The surface that this nanobody covers runs from a helix with exposed aromatic side chains, across strands that mix charged and hydrophobic residues, to a loop bearing tyrosines. It belongs to the [ribosomal protein bS18]-alanine N-acetyltransferase of Gammaproteobacteria. All structures and binding effects described here are computed, not measured.

Target sequence: MSPMLTIIRPMTEADVPSIIEIDREIHYSSWTEEWFYRALKEPYRAYVVEQDHQIFGFAVMRYIADEGELLNIGMAKHQQHQGYGKQLFLYLIKTAQQKNIRHIFLEVRASNATARRLYEQCGFQPIDVRKAYYQLPQVEEAIVYQLNL

Starting nanobody: QVQLQESGGGLVQAGGSLRLSCAASGGTSGIRIMAWFRQAPGKAREFAAGIRILSGKIDYEDSVKGRFTISRDNAKNTMYLQMNSLKPEDTAVYYCAAEPPGGGGDIRDPDSDYYWGKGTQVTVSS

Predicted structure:
Amino acid sequence: MSPMLTIIRPMTEADVPSIIEIDREIHYSSWTEEWFYRALKEPYRAYVVEQDHQIFGFAVMRYIADEGELLNIGMAKHQQHQGYGKQLFLYLIKTAQQKNIRHIFLEVRASNATARRLYEQCGFQPIDVRKAYYQLPQVEEAIVYQLNL
Amino acid sequence: QVQLQESGGGLVQAGGSLRLSCAASGGTSGIRIMAWFRQAPGKAREFAAGIRILSGKIDYEDSVKGRFTISRDNAKNTMYLQMNSLKPEDTAVYYCAAEPPGGGGDIRDPDSDYYWGKGTQVTVSS
């Protein structure tokens, strides 16, 4: 049996309904459909992860000058903890380097130990704490991370 | 939906100082830019100063550079504008603005998808 091919590729309009379902599944405060359609245009770079023509992951970056911001990233619950999140994240870093990005920033819930471990394994360092940043399901601080490329 | 509350405006003599505050509440997750705009009577709303939340990079309109200082208190979700060496031409309503997720990233453009506060009046007498 041949191994299933995982593809990371640019997001298209046709992908947006699937991405919204993933976003709602994994986030307490999800993006609107309008924000995902805007993410298909400059200055955004949006990507999907698919296997066997099924989308199960996504990420949205914004580039301004030599800085990249990871605005949203998600993986369907069934595909979490299998290394796909790391593959997607490394793809984002490589793509940013190819565009001469020198710094990547992101924010994450303090309680999201899985994501924080991934970011730190990829060389991100915590640089700030944003108290009372997230409101749902309850008030929680955000940790801001930076990667220098 | 985020709500923005400005304070600190008032009447001051030329050469004086004021400190404006903007408290953000009600859904601040995903805000990437916070900025101050100002609008003099009969004029268009124009950019004064702004900060990119993640990087901390700051941008100033040329006419306020060196006199105004923008800063942010992460713990209070509050942005400040310290205004020194005030001139009569600084007289305006000052608006706090916040860019939601998915915004265009153009910090200086008042027609960007900003959420807006109600504004606070700054009047500088000669």

Residues are numbered sequentially along each chain, without an antibody numbering scheme. At the start, the binder's CDR1 loop reaches target L71, E107 and Y133, CDR2 lies across the strands around target E67 and F105, and CDR3 meets target W31, W35, R38, Y44 and R62. Every mutation is in the binder. Each variant is compared with the reference, the best design so far, and its mutations carry forward only if it becomes the new reference.

Binder R52 rests against target I64, close to the like charge of target R62. Would you estimate that R52K improves, impairs or maintains binding?

Prediction: It likely impairs binding. The variant cannot be placed reliably on the target, so its contacts are unknown. Lysine keeps the charge, which suggests that arginine's reach or its broad hydrogen-bonding tip matters here.

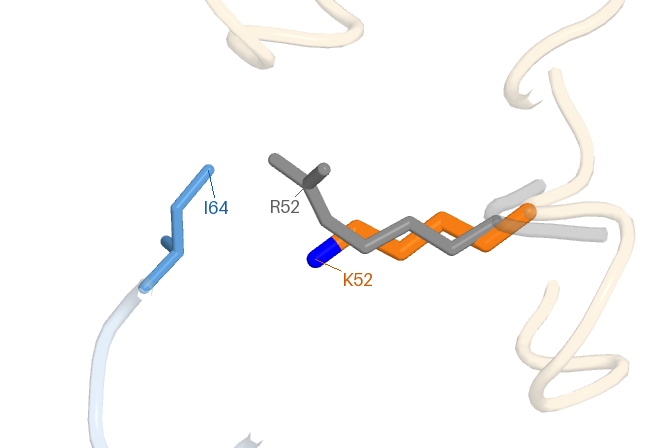
R52K beside target I64, with the old side chain in gray, the new one in orange and the target residue in blue. Dashes in these pictures mark polar contacts in a single prediction; the text goes by what most predictions agree on, which may be fewer bonds.

Binder S55 hydrogen-bonds to target E67 and touches F105, binder E99 forms a salt bridge with target R62, and binder P101 lies against target W31. If your budget covers only variants that improve binding, does S55K with E99Q and P101W qualify?

Prediction: It doesn't; computed binding falls steeply, and no dependable complex emerges. Crowding at position 55 or loss of the salt bridge could be responsible, but the three mutations are not separated.

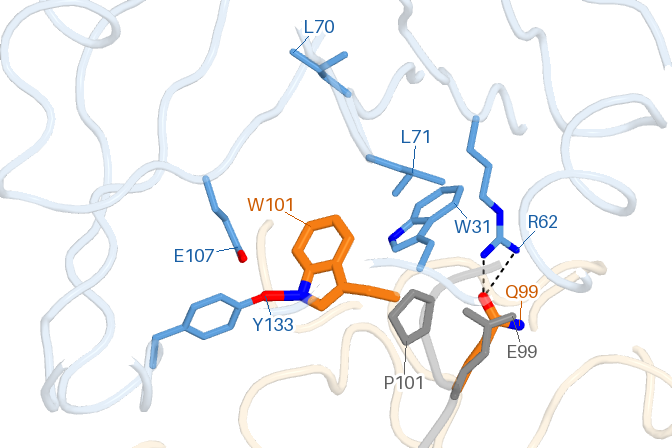
P101W and E99Q, with target residues including W31 and R62.

Binder R32 pairs with target E107, hydrogen-bonds to Y133 and the L71 backbone, and presses against positively charged R62. The backbone of binder I53 bonds to target R130, and binder P101 touches target W31. Assume R32V, I53Q and P101W are introduced. Is binding predicted to drop?

Prediction: No, it is predicted to stay level. V32 touches target R62, Q53 leans on target R130, and W101 meets both target W31 and W35. Added aromatic contact and less charge repulsion may offset the lost polar bonds.

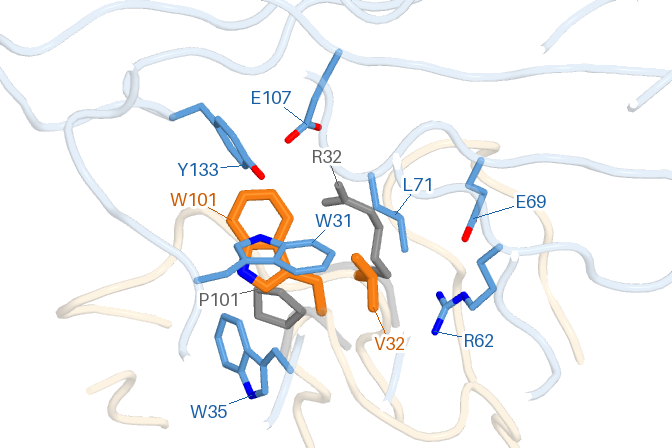
R32V and P101W, with target residues including W31, W35, R62 and E107.

Binder G102 has no side chain and hydrogen-bonds through its backbone to target Y44. Does the G102R variant bind less well than the reference?

Prediction: Yes, far less well in the model, which finds no convincing way to seat it. A long, positive side chain probably suits this spot poorly, among aromatic rings and close to target R38.

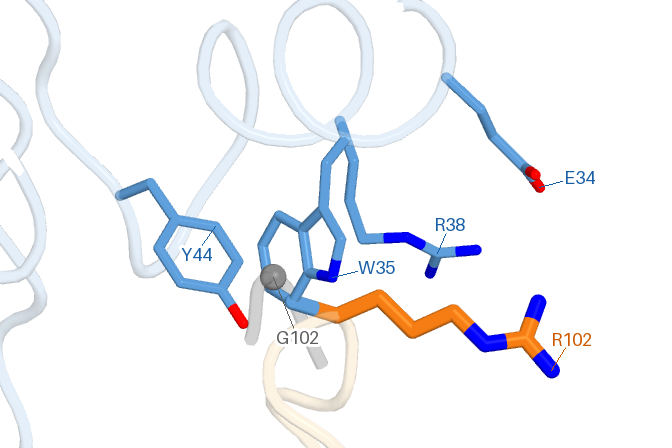
G102R with target E34, W35, R38 and Y44.

Binder D113 lies against target R38 and forms a salt bridge with it. Might the D113Y variant be expected to bind more poorly?

Prediction: No; binding should be similar. Y113 makes no lasting contact, and binder G103 loses its backbone bond to target R62. The salt bridge seems dispensable, perhaps because water competes well for both charges.

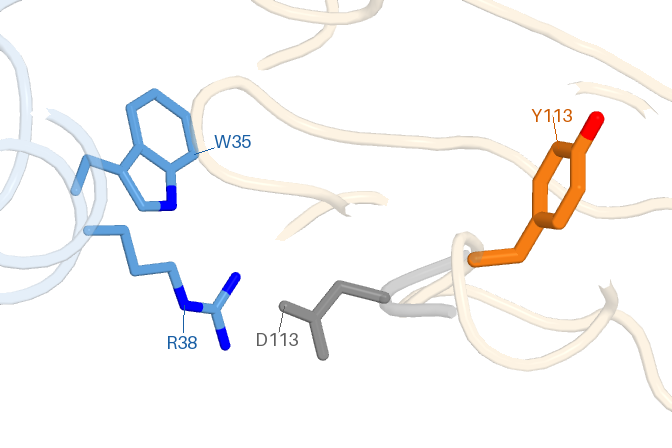
D113Y with target W35 and R38.

The small hydroxyl side chain of binder S55 bonds to target E67 while sitting against F105. Is S55W likely to improve, impair or maintain binding?

Prediction: It likely impairs binding severely, and the modelled arrangement is too uncertain to read. Tryptophan might seem a natural partner for phenylalanine, but there is probably too little room, and serine's hydroxyl is gone.

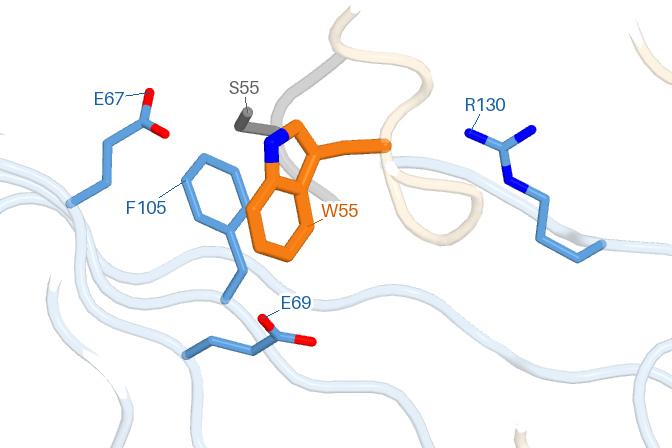
S55W with target E67, E69, F105 and R130.

Binder I53 holds target R130 through a backbone hydrogen bond alone. If only stronger binders are worth keeping, does I53E qualify?

Prediction: It qualifies; predicted binding goes up, and this variant replaces the starting design as the reference. E53 keeps the backbone bond and adds a salt bridge to target R130, although binder K57 loses its bridge to target D66. Placing an acid beside the arginine plausibly accounts for the gain in this setting.

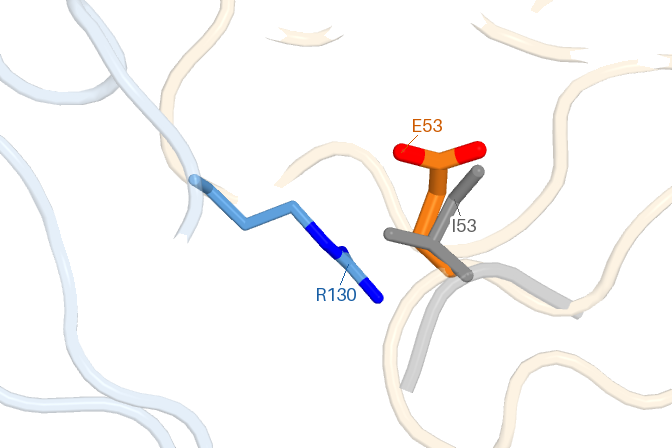
I53E with target R130.

In the reference, binder P100 grazes target W35, binder P101 contacts target W31 and W35 with a backbone bond to the latter, and binder G105 skims target R62 and I64. Suppose P100A, P101S and G105P are introduced. Is binding predicted to drop?

Prediction: Yes, it is predicted to drop. A100 still only grazes target W35, and P105 reaches target P43. S101 touches W35 but loses the hydrogen bond and the W31 contact. Proline restricts the backbone, so removing two and adding another may also reshape CDR3.

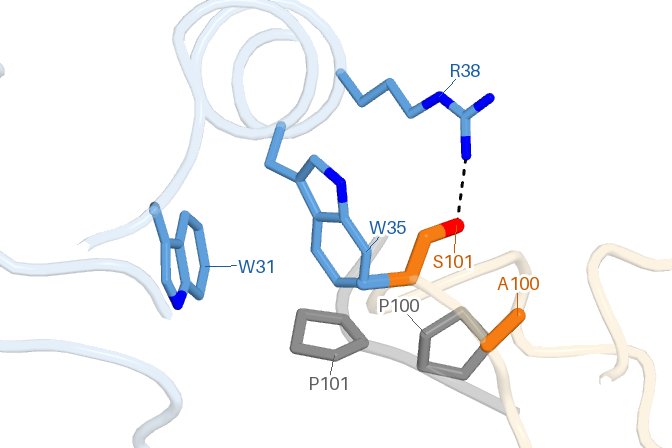
P101S and P100A with target W31, W35 and R38.

Binder K57 lies along target E67 and forms a salt bridge with it. Does the K57R variant bind less well than the reference?

Prediction: No, it is modelled to bind about as well, and the reference is unchanged. R57 bridges both target D66 and E67, while binder G102 loses its backbone bond to target Y44. Either positive side chain appears to serve this acidic pair.

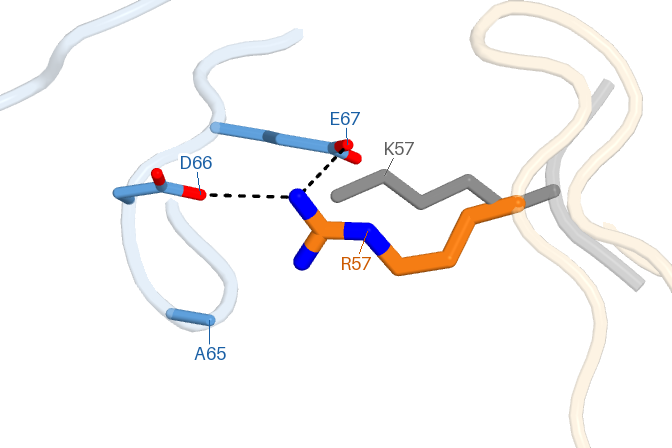
K57R with target A65, D66 and E67.

Binder G102 now makes backbone hydrogen bonds to target R38 and Y44. Might the G102M variant be expected to bind more poorly?

Prediction: No; it is expected to bind better, and G102M joins I53E in the reference. M102 keeps both bonds and nestles among target W31, W35, R38, A39 and Y44. Flexible, uncharged methionine probably fills a largely hydrophobic pocket that glycine leaves empty and arginine suits badly.

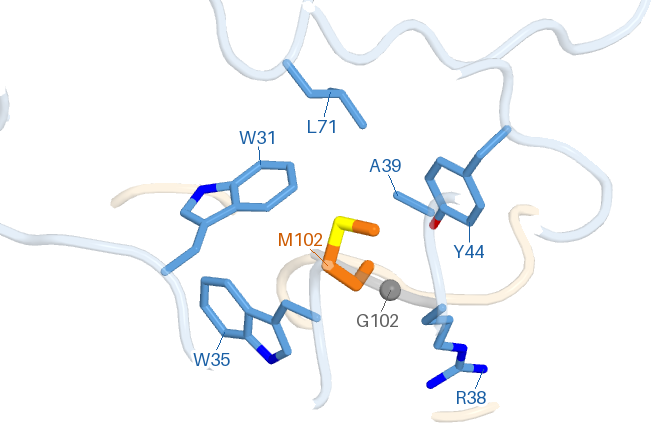
G102M with target W31, W35, R38, A39, Y44 and L71.

Binder L54 sits against target E69, F105, E107 and V144, while binder G105 brushes target R62 and I64. Would you expect L54V with G105S to improve, impair or maintain binding?

Prediction: The pair likely impairs binding. V54 retains target F105 and E107 but no longer reaches E69 or V144, and S105 finds no stable partner. Valine may be too short, though losing glycine's flexibility could also contribute.

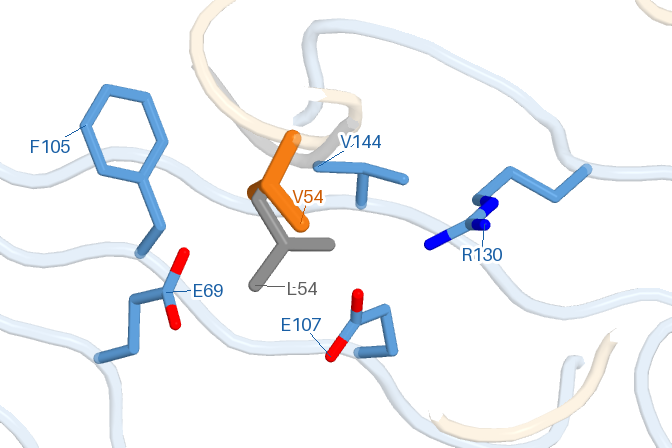
L54V with target E69, F105, E107, R130 and V144.

In this reference, binder K57 bridges target D66 and E67, and binder G104 lightly brushes target R38, P43, Y44, R62 and I64. With a budget only for improved binding, does K57R with G104D qualify?

Prediction: It qualifies; computed binding rises, and both mutations enter the reference. R57 keeps both bridges and lies closer along target E67, while D104 makes only glancing contacts. The earlier neutral result for K57R hints at a role for D104, perhaps through attraction to target R38 and R62. The background has since changed, however, and the contacts do not settle it.

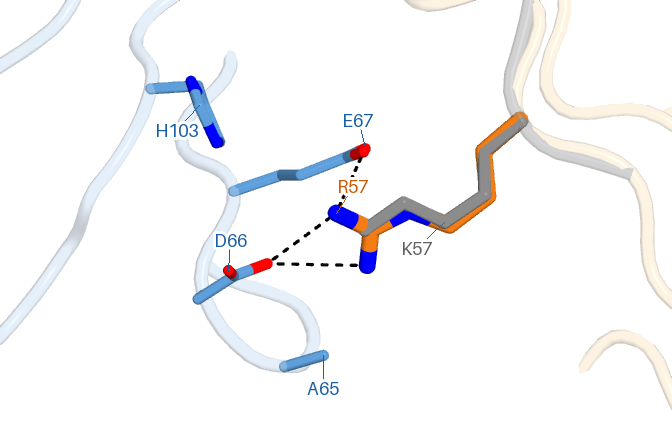
K57R with target A65, D66, E67 and H103.

Binder E53 now holds target R130 only through its backbone, and binder I58 and P100 have no consistent target contact. Assume E53I, I58T and P100D are introduced. Is binding predicted to drop?

Prediction: No, it is predicted to rise, and this variant becomes the reference. The restored I53 hardly meets target R130, and neither T58 nor D100 engages the target. Elsewhere, the backbone of binder I31 bonds to target R130, and binder R52 bonds to the backbone of target I64. The mutated residues' own contacts do not explain the gain, though glutamate may be easy to give up once its salt bridge has lapsed.

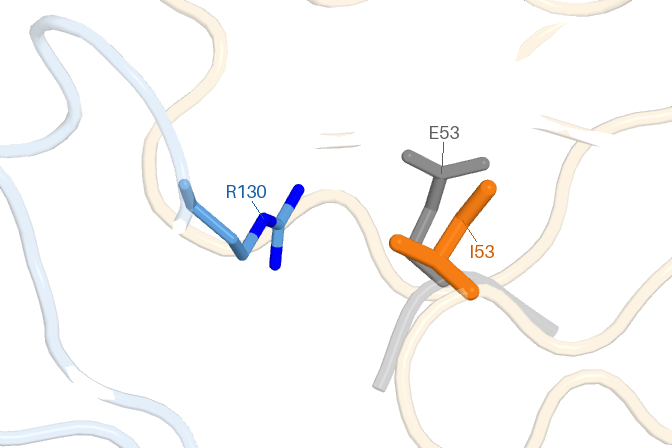
E53I with target R130.

Binder M102 lies among target W31, W35, R38, A39 and Y44, with backbone bonds to R38 and Y44. Does the M102R variant bind less well than the reference?

Prediction: Yes, its predicted binding is far weaker. R102 gains a salt bridge to target E34 but keeps only the W35 contact and the backbone bond to R38. The new charge pair apparently cannot repay the lost hydrophobic packing, in keeping with G102R.

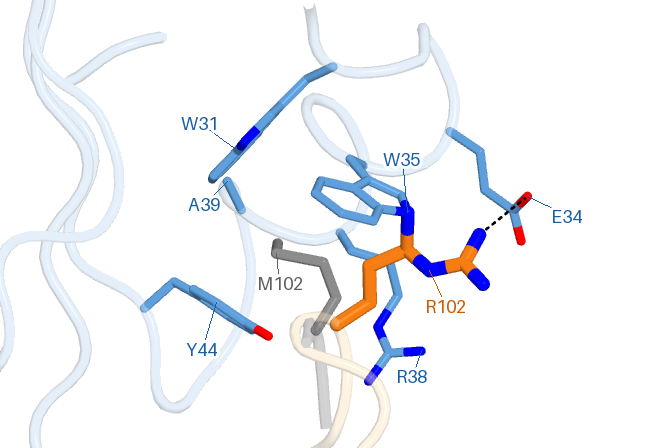
M102R with target W31, E34, W35, R38, A39 and Y44.

Binder S55 still bonds to target E67 beside F105, and the backbone of binder G103 bonds to target Y44 and R62. Might a variant with S55I and G103K be expected to bind more poorly?

Prediction: Yes, much poorer binding is expected, and no trustworthy bound structure results. Both mutations add bulk where a small residue sits close to the target, and lysine may also repel target R62. Either could be responsible.

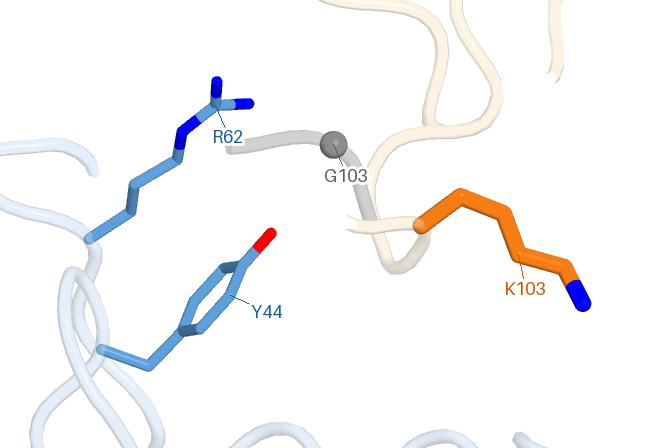
G103K with target Y44 and R62.

Binder E99 pairs with target R62, and binder M102 occupies the pocket lined by target W31, W35, R38, A39 and Y44. Do you estimate that E99L with M102L improves, impairs or maintains binding?

Prediction: It likely impairs binding greatly. L99 makes no sustained contact, and binder G103 also loses its bond to target R62. L102 keeps the backbone bonds and aromatic neighbours but stops packing against target R38 and A39. Losing the bonds to R62 and filling the pocket less fully are both plausible costs.

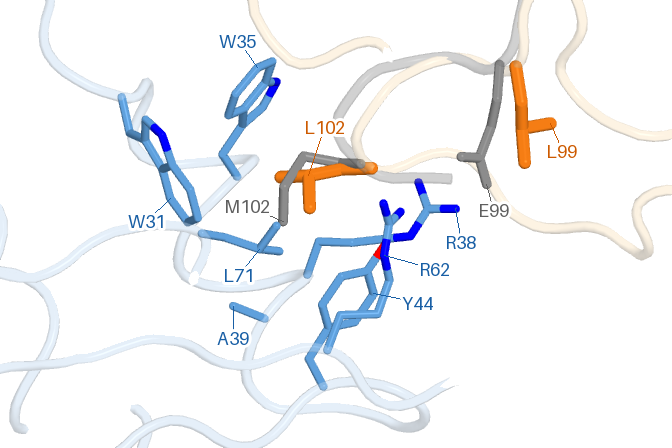
M102L and E99L, with target residues including W31, W35, Y44 and R62.

The best design overall carries K57R, I58T, P100D, G102M and G104D, with position 53 back to isoleucine. It is predicted to bind far better than the starting nanobody, and its interface is modelled with confidence.

Final sequence: QVQLQESGGGLVQAGGSLRLSCAASGGTSGIRIMAWFRQAPGKAREFAAGIRILSGRTDYEDSVKGRFTISRDNAKNTMYLQMNSLKPEDTAVYYCAAEDPMGDGDIRDPDSDYYWGKGTQVTVSS

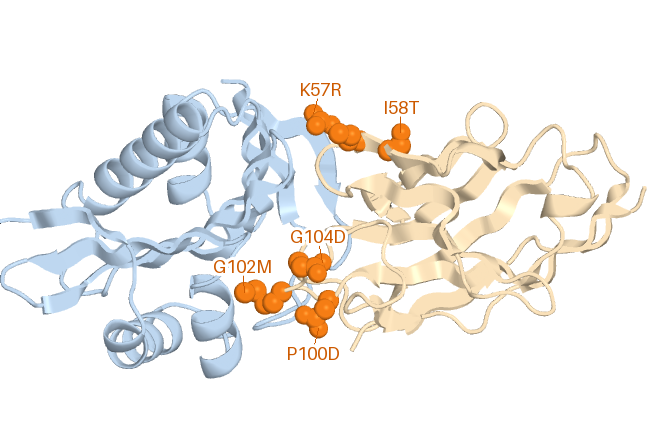
The final complex, with the target in pale blue, the binder in pale orange and the side chains that differ from the start as orange spheres.

In CDR3, the predictions favor methionine at binder position 102, filling the pocket around target W31, W35 and Y44. They also favor keeping binder P101 against target W35, and binder E99 and G103 bonded to target R62, although these are changed only in combinations.

In CDR2, they favor arginine at 52 near target I64, a small polar serine at 55, and a positive residue at 57 facing target D66 and E67. Leucine at 54 probably supplies useful reach across target F105 and V144. Glutamate at 53 helps in one setting but is not required. The binder's T58, D100 and D104 belong to favorable combinations without a clear role of their own.

The changes to avoid, on these predictions, are arginine at binder position 102, lysine at 52 and bulk at 55. An added salt bridge is no guarantee of a gain on this target, especially when it comes at the cost of hydrophobic packing.